The target is elongation factor 1-beta from Methanococcales.

Target sequence: MATVIAKIKAMPTSPEINKETLKESLKELVEKFGAKCRGVIDEPLAFGLYSVFIMVEMEEQEGGMDPIEEAMNALDDVESAEVVELSLV

Starting nanobody, numbered sequentially along the chain: QVQLQESGGGLVQPGGSLRLSCAASGFTFRDFVMYWVRQAPEKGLEWVSTISKSGGRTYYKDSVKGRFTVSRDNAKNTLYLQMNSLKPEDAAQYYCATFDRRRNDKAYRGQGTQVTVSS

A model of the two together, with the target as the first chain:
Amino acid sequence: MATVIAKIKAMPTSPEINKETLKESLKELVEKFGAKCRGVIDEPLAFGLYSVFIMVEMEEQEGGMDPIEEAMNALDDVESAEVVELSLV
Amino acid sequence: QVQLQESGGGLVQPGGSLRLSCAASGFTFRDFVMYWVRQAPEKGLEWVSTISKSGGRTYYKDSVKGRFTVSRDNAKNTLYLQMNSLKPEDAAQYYCATFDRRRNDKAYRGQGTQVTVSS
Repeated sequence: MATVIAKIKAMPTSPEINKETLKESLKELVEKFGAKCRGVIDEPLAFGLYSVFIMVEMEEQEGGMDPIEEAMNALDDVESAEVVELSLV
Repeated sequence: QVQLQESGGGLVQPGGSLRLSCAASGFTFRDFVMYWVRQAPEKGLEWVSTISKSGGRTYYKDSVKGRFTVSRDNAKNTLYLQMNSLKPEDAAQYYCATFDRRRNDKAYRGQGTQVTVSS
């Protein structure tokens, strides 16, 4: 089995959501699925908004990152989440 | 290409109401989260409201909660902002906005519509 590293981009529902709280929520979710958080950063967007990128490491398995991506999209503070990069290690 | 056109601005007395509209074209409107942002002469762009793709979830800047209501009609490709109990600090150019997730979150907004609240 190969180790998969995914970069997942999450958009908050508003810029007033605390960046550090959102980052921690994403990290906890990833770890709940048995994956490792390799890092998390935020980047500014237009209009005072921001996005969060989280690097997720897990062993390759059926369904890939889909369960994690779906769970992130279900969070109250997340407007959207999607895998934007995927690589094997 | 994304096109957004705001309308419905005007001059209103404090405590008055306005309803803004945003006509969208050039993209599949129902697949995009939409935003209202505003800019007053002395300030940069300020986020006002977010509405989910379906319209089922809405979010507001604290200072406008209870006074402003965002909504959307995906069949008409139109975004709305109902503004009640308007205050002088709400005077601004109002823009509807979105991000194109397929183009590295390129930001789009219309030309804006002016809201003026006279004392």

All structures and changes in binding described here are predictions, not measurements.

What does R102A, in the nanobody's CDR3 loop, do to the starting design?

It is predicted to be neutral, so the starting design remains the parent sequence. Neither arginine nor alanine holds a lasting contact with the target, which probably explains why a long, charged side chain can go without consequence.

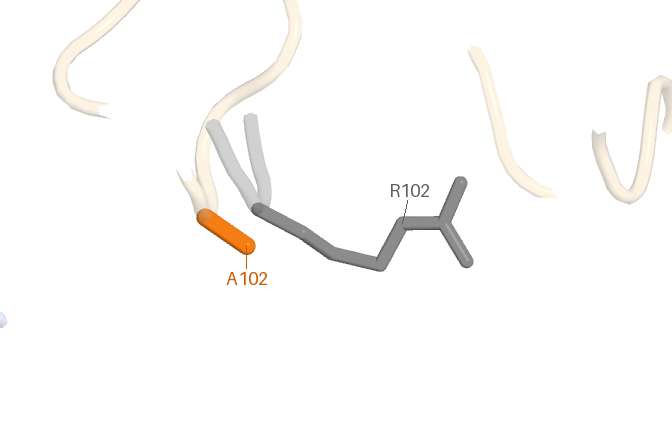
R102A is shown with the old side chain in gray and the new one in orange; target residues, blue in close-ups, are too distant to appear here. The close-ups each come from a single predicted structure, whose polar contacts are dashed; the description keeps to bonds found in a majority of the models.

How does a mutant with V33H in CDR1 and Y59L in CDR2 fare?

It ranks worse and is dropped. In the parent sequence, V33 rests against target E79 and Y59 against target T13. The mutant cannot be placed reliably on the target, so its contacts are unknown, and the cost could come from the bulkier histidine, the missing tyrosine ring or both.

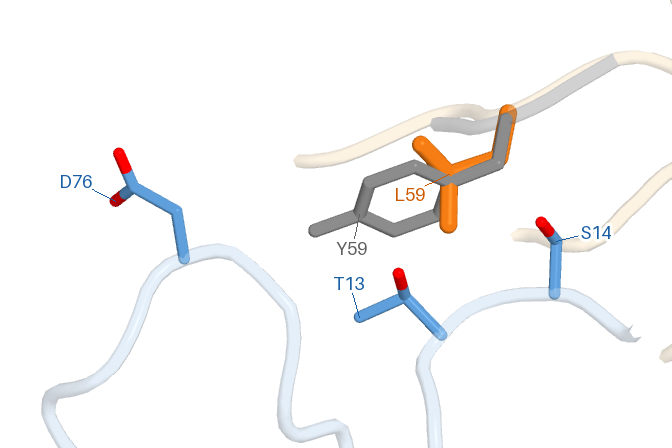
The Y59L substitution is shown with target T13, S14 and D76.

What about R57H in CDR2?

Computed binding is essentially unchanged, and the substitution is not kept. The arginine only grazes target L75 and D76, and histidine makes no consistent contact, so there seems to be little to lose.

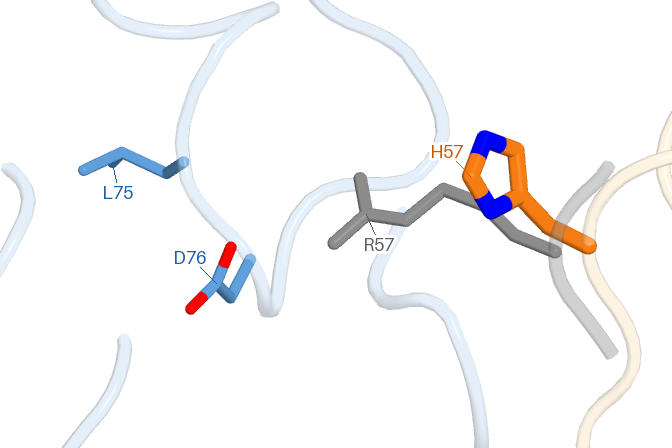
R57H appears beside target L75 and D76.

What happens when CDR2 takes R57F and Y59Q together?

The mutant is a poorer predicted binder and is set aside. It replaces the arginine at the edge of target L75 and D76 and the tyrosine lying against target T13. No dependable model of the complex emerges, so contacts cannot explain the decline, although this is the second weaker-ranking pair to remove Y59.

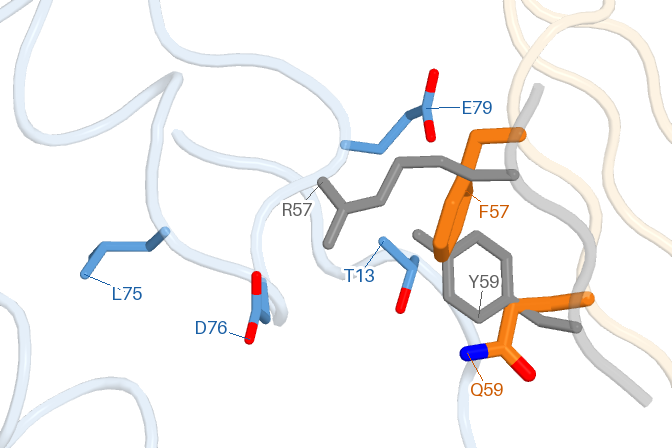
R57F and Y59Q are drawn with target T13, L75, D76 and E79.

How do Y35A in CDR1 and R101K in CDR3 affect the design?

Together they are expected to reduce affinity, and the parent sequence stands. Y35 meets the hydrophobic target residue L49, which alanine may be too short to reach. R101 lies near the likewise positive target K9, and lysine keeps that charge. The mutant's placement is uncertain, so neither substitution can be singled out.

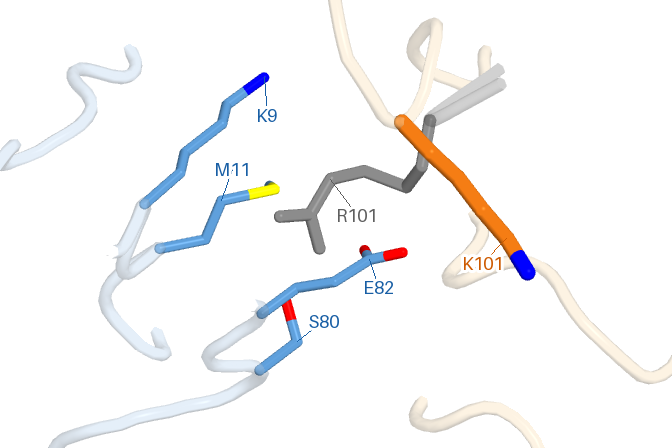
R101K is shown among target K9, M11, S80 and E82.

And if Y35E is paired with A97V in CDR3?

Computed binding goes down sharply, and both are discarded. In the parent sequence, Y35 and A97 touch target L49 and F47, respectively. A carboxylate may be unwelcome on this nonpolar surface, and a branched valine may crowd the phenyl ring, but there is no trustworthy bound structure to check either idea against.

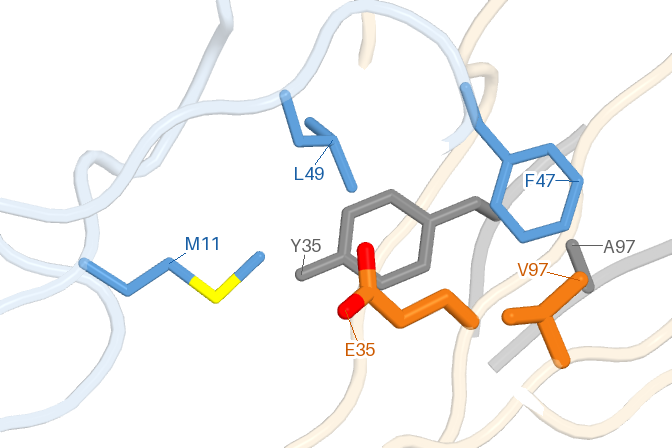
Y35E and A97V appear with target M11, F47 and L49.

What comes of combining Y35L with D105Y in CDR3?

The pair is predicted to be deleterious and is not adopted. D105 forms a salt bridge with target K9 and leans on target L45. Tyrosine cannot supply that negative charge, while Y35L removes the ring next to target L49. Either loss could matter, as the mutant's binding position is unresolved.

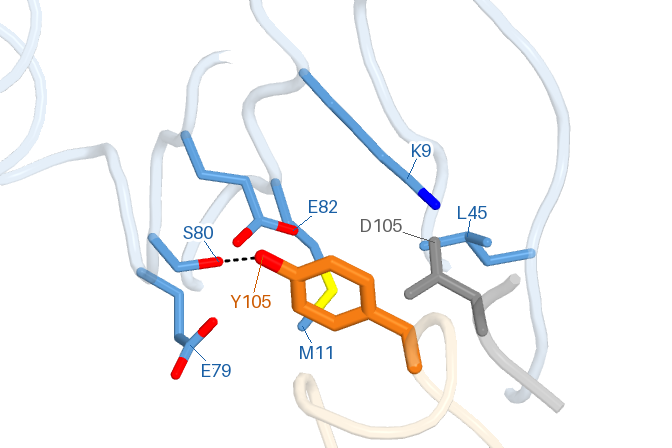
D105Y is drawn with target residues including K9, M11 and L45.

What is the effect of F99M in CDR3?

The mutant ranks better and becomes the parent sequence. Phenylalanine touches target M11, L45, A46, F47 and L49, whereas methionine retains only L45, and binder R109 also loses its contact with target F47. The contacts therefore do not explain the gain. One possibility is that the rigid ring fits this hydrophobic patch less comfortably than a nonaromatic side chain does.

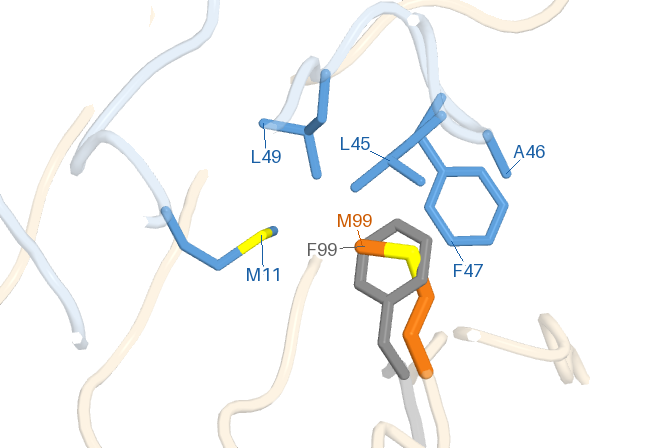
F99M is shown with target M11, L45, A46, F47 and L49.

With M99 in place, what do V33L and R57N do?

They leave the ranking about where it is and are not carried forward. Leucine lies against target E79 just as valine does. In the parent sequence, R57 now hydrogen bonds to the backbone of target L75, D76 and V78, and asparagine gives up those bonds. They may be worth little, unless the leucine offsets their loss.

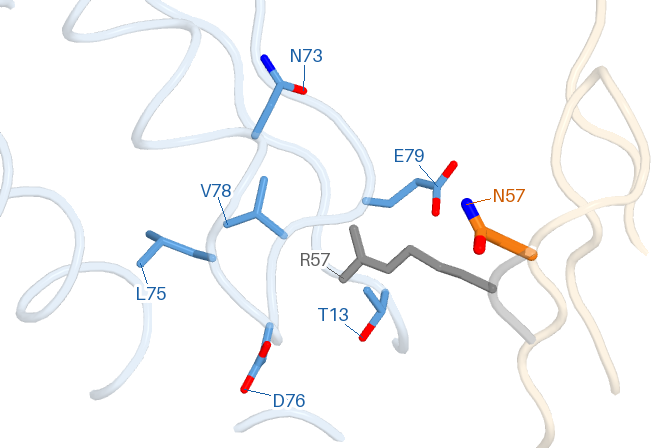
R57N appears with target residues including L75, D76 and V78.

How does the design respond to two new charges, Y35R and Y59D?

The combination is predicted to be neutral, so the parent sequence is retained. R35 still touches target L49 and adds a salt bridge to target E79, as arginine's hydrocarbon stem and charged tip allow. D59 stays against target T13. Elsewhere, binder K61 gains contact with target E16, and binder R101 loses a hydrogen bond to target S80. Gains and losses may simply cancel.

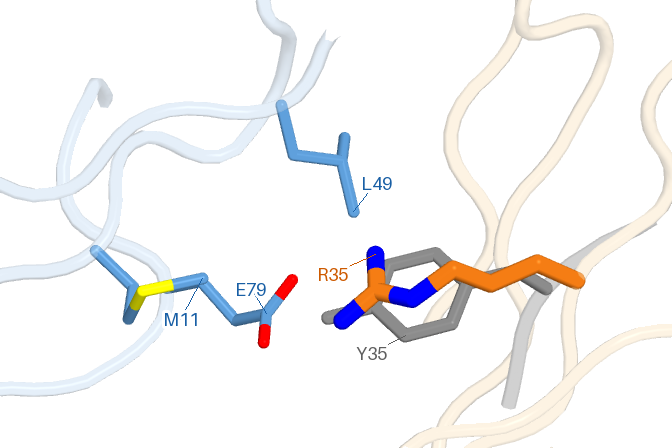
Y35R is drawn beside target M11, L49 and E79.

What follows from M99L and R103Q, both in CDR3?

Computed binding goes up, and this mutant is the new parent sequence. Leucine keeps methionine's contact with target L45 and also reaches F47 and L49. In the binder's framework, W47 gains contact with target L49 and R109 returns to target F47. Position 103 has no stable contact before or after, so a snug fit of the branched leucine is the likelier cause, though the pair does not isolate it.

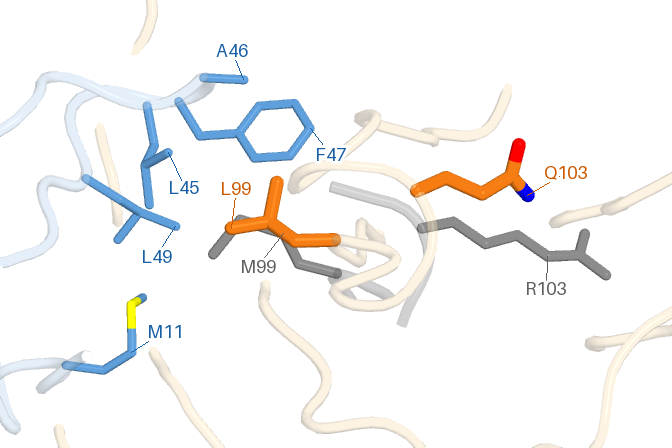
M99L and R103Q are shown with target M11, L45, A46, F47 and L49.

Where does a mutant carrying Y35L and R57E rank?

It ranks far worse and is rejected. L35 still meets target L49, but E57 loses arginine's hydrogen bond to the backbone of target V78, and its negative charge may be repelled by nearby target D76 and E79. Binder W47 trades target L49 for E16, binder Y59 loses target E79, and binder R101 picks up target M11. Either substitution could drive this rearrangement.

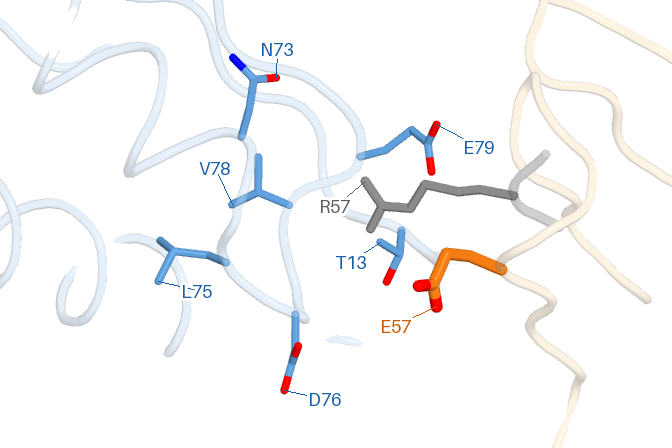
R57E appears with target residues including D76, V78 and E79.

Does R102S in CDR3 make a difference?

No appreciable change in affinity is expected, and R102 stays. Serine, like arginine, has no persistent partner on the target. Together with the alanine result, this suggests that the side chain here contributes little.

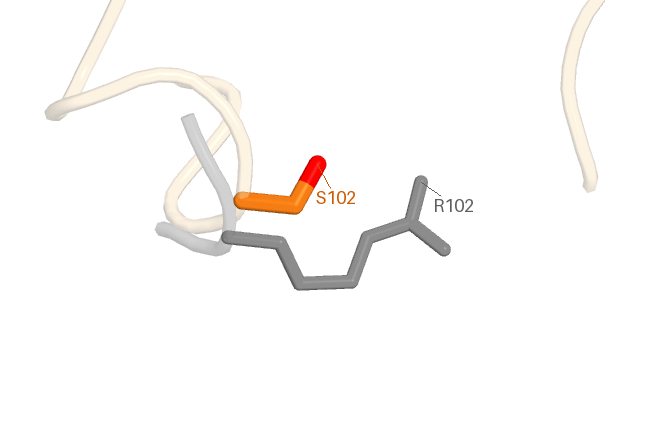
R102S is shown with no target residue near enough to draw.

What happens with Y59L alongside T98L in CDR3?

This is a much poorer predicted binder, and neither substitution is kept. Y59 spans target T13 and E79, while leucine reaches only T13. Position 98 merely brushes target F47 in either form. Binder W47 again exchanges target L49 for E16, and binder R109 loses target F47, suggesting a loosened hold on the hydrophobic patch that could stem from either substitution.

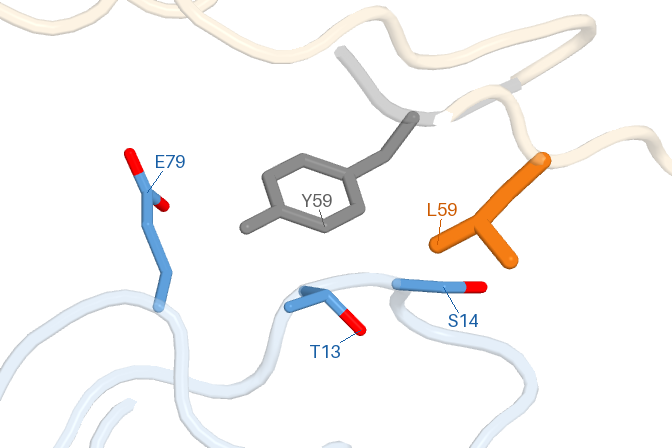
Y59L is drawn with target T13, S14 and E79.

How about K53P in CDR2 with N104G in CDR3?

The pair is predicted to be beneficial, and both join the parent sequence. Neither position makes a sustained contact with the target before or after, so direct contacts offer no explanation. Proline restricts the backbone and glycine permits unusual turns, so either might help its loop adopt a suitable shape.

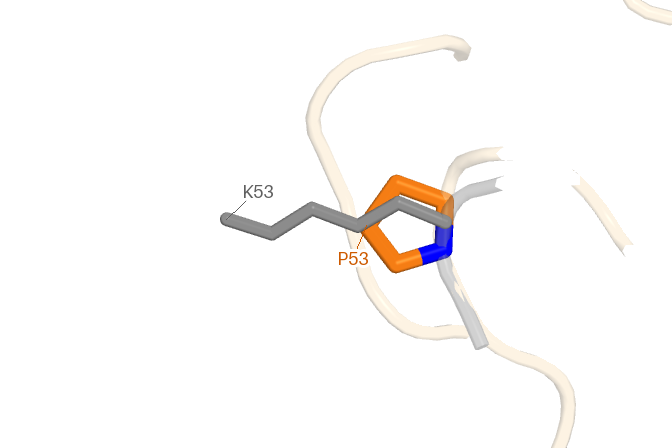
K53P is shown without target residues, none being close enough to include.

What do Y59L and A97V do in this background?

They are expected to reduce affinity greatly, leaving the parent sequence in place. L59 keeps target T13 but loses E79, and V97 touches target F47 as alanine does. Binder L99 loses target F47, W47 swaps target L49 for E16, and R101 loses its salt bridge to target E79. New contacts from binder V33 to target E79 and binder Y35 to target F47 apparently do not compensate. Valine may crowd F47, but its share is not separable from that of Y59L.

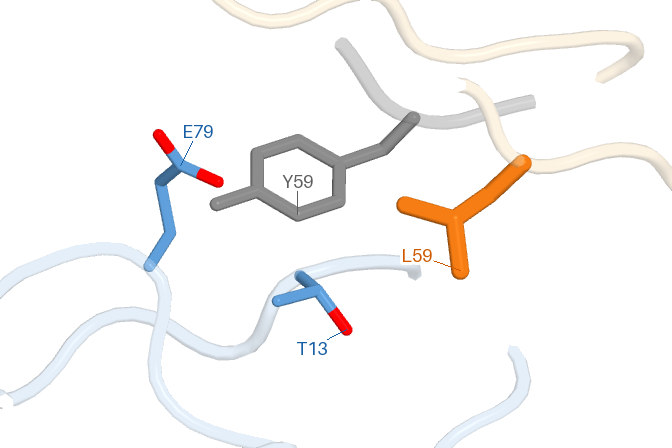
Y59L appears next to target T13 and E79.

What does Y59H do on its own?

Computed binding goes down, so tyrosine is retained. The smaller ring touches target T13 but not E79. Binder W47 shifts from target L49 to E16, R109 leaves target F47, and the salt bridge from R101 to target E79 disappears. In return, binder V33 meets target E79 and binder T50 hydrogen bonds to the backbone of target T13. This single substitution suggests that, in this background, Y59 helps seat the wider interface.

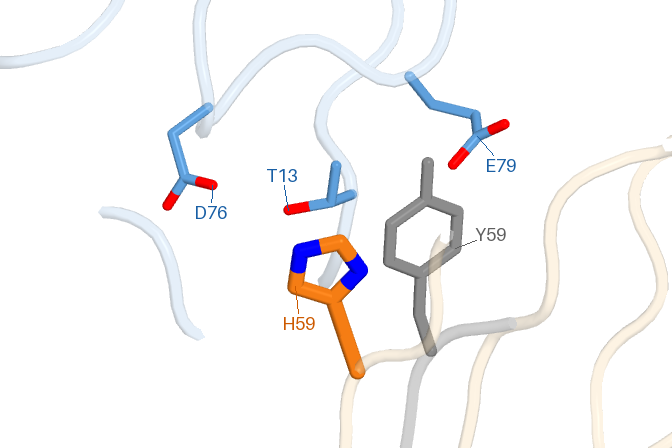
Y59H is shown with target T13, D76 and E79.

Which design ranks best overall?

It is the one carrying K53P, F99L (by way of methionine), R103Q and N104G. It ranks far better than the starting design, and its interface is predicted with moderate confidence.

Final sequence: QVQLQESGGGLVQPGGSLRLSCAASGFTFRDFVMYWVRQAPEKGLEWVSTISPSGGRTYYKDSVKGRFTVSRDNAKNTLYLQMNSLKPEDAAQYYCATLDRRQGDKAYRGQGTQVTVSS

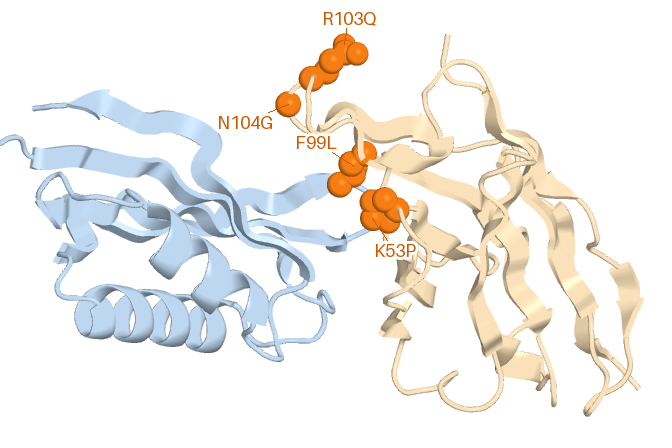
The final complex is shown with the target in pale blue, the binder in pale orange and the side chains that differ from the start as orange spheres.

What, then, does this target want from a binder?

The predictions favor well-fitted nonpolar contact with target L45, F47 and L49. Binder position 99 is central: methionine ranks above phenylalanine, and leucine, introduced with R103Q, ranks higher still. Binder V37, A97, A107 and R109 surround target F47, while Y35 and W47 cover target L49, with W47 also meeting target S14 and P15.

Around that patch, the favored design has a tyrosine at 59 spanning target T13 and E79. It also has complementary charges, pairing binder D105 with target K9, R101 with target E79 and K61 with target E16, though none is tested alone. Binder R57 hydrogen bonds to the target backbone, yet histidine and asparagine are tolerated there in earlier backgrounds. Away from the contacts, P53 and G104 are favored as a pair, and position 102 accepts small side chains.

The predictions argue against histidine at 59 and, from paired substitutions only, against leucine or glutamine at 59, valine at 97, glutamate at 57, tyrosine at 105, and alanine, leucine or glutamate at 35. The only mutant that replaces Y35 or Y59 without a predicted cost is Y35R with Y59D, which preserves the contacts with target L49 and T13 while adding a salt bridge to target E79.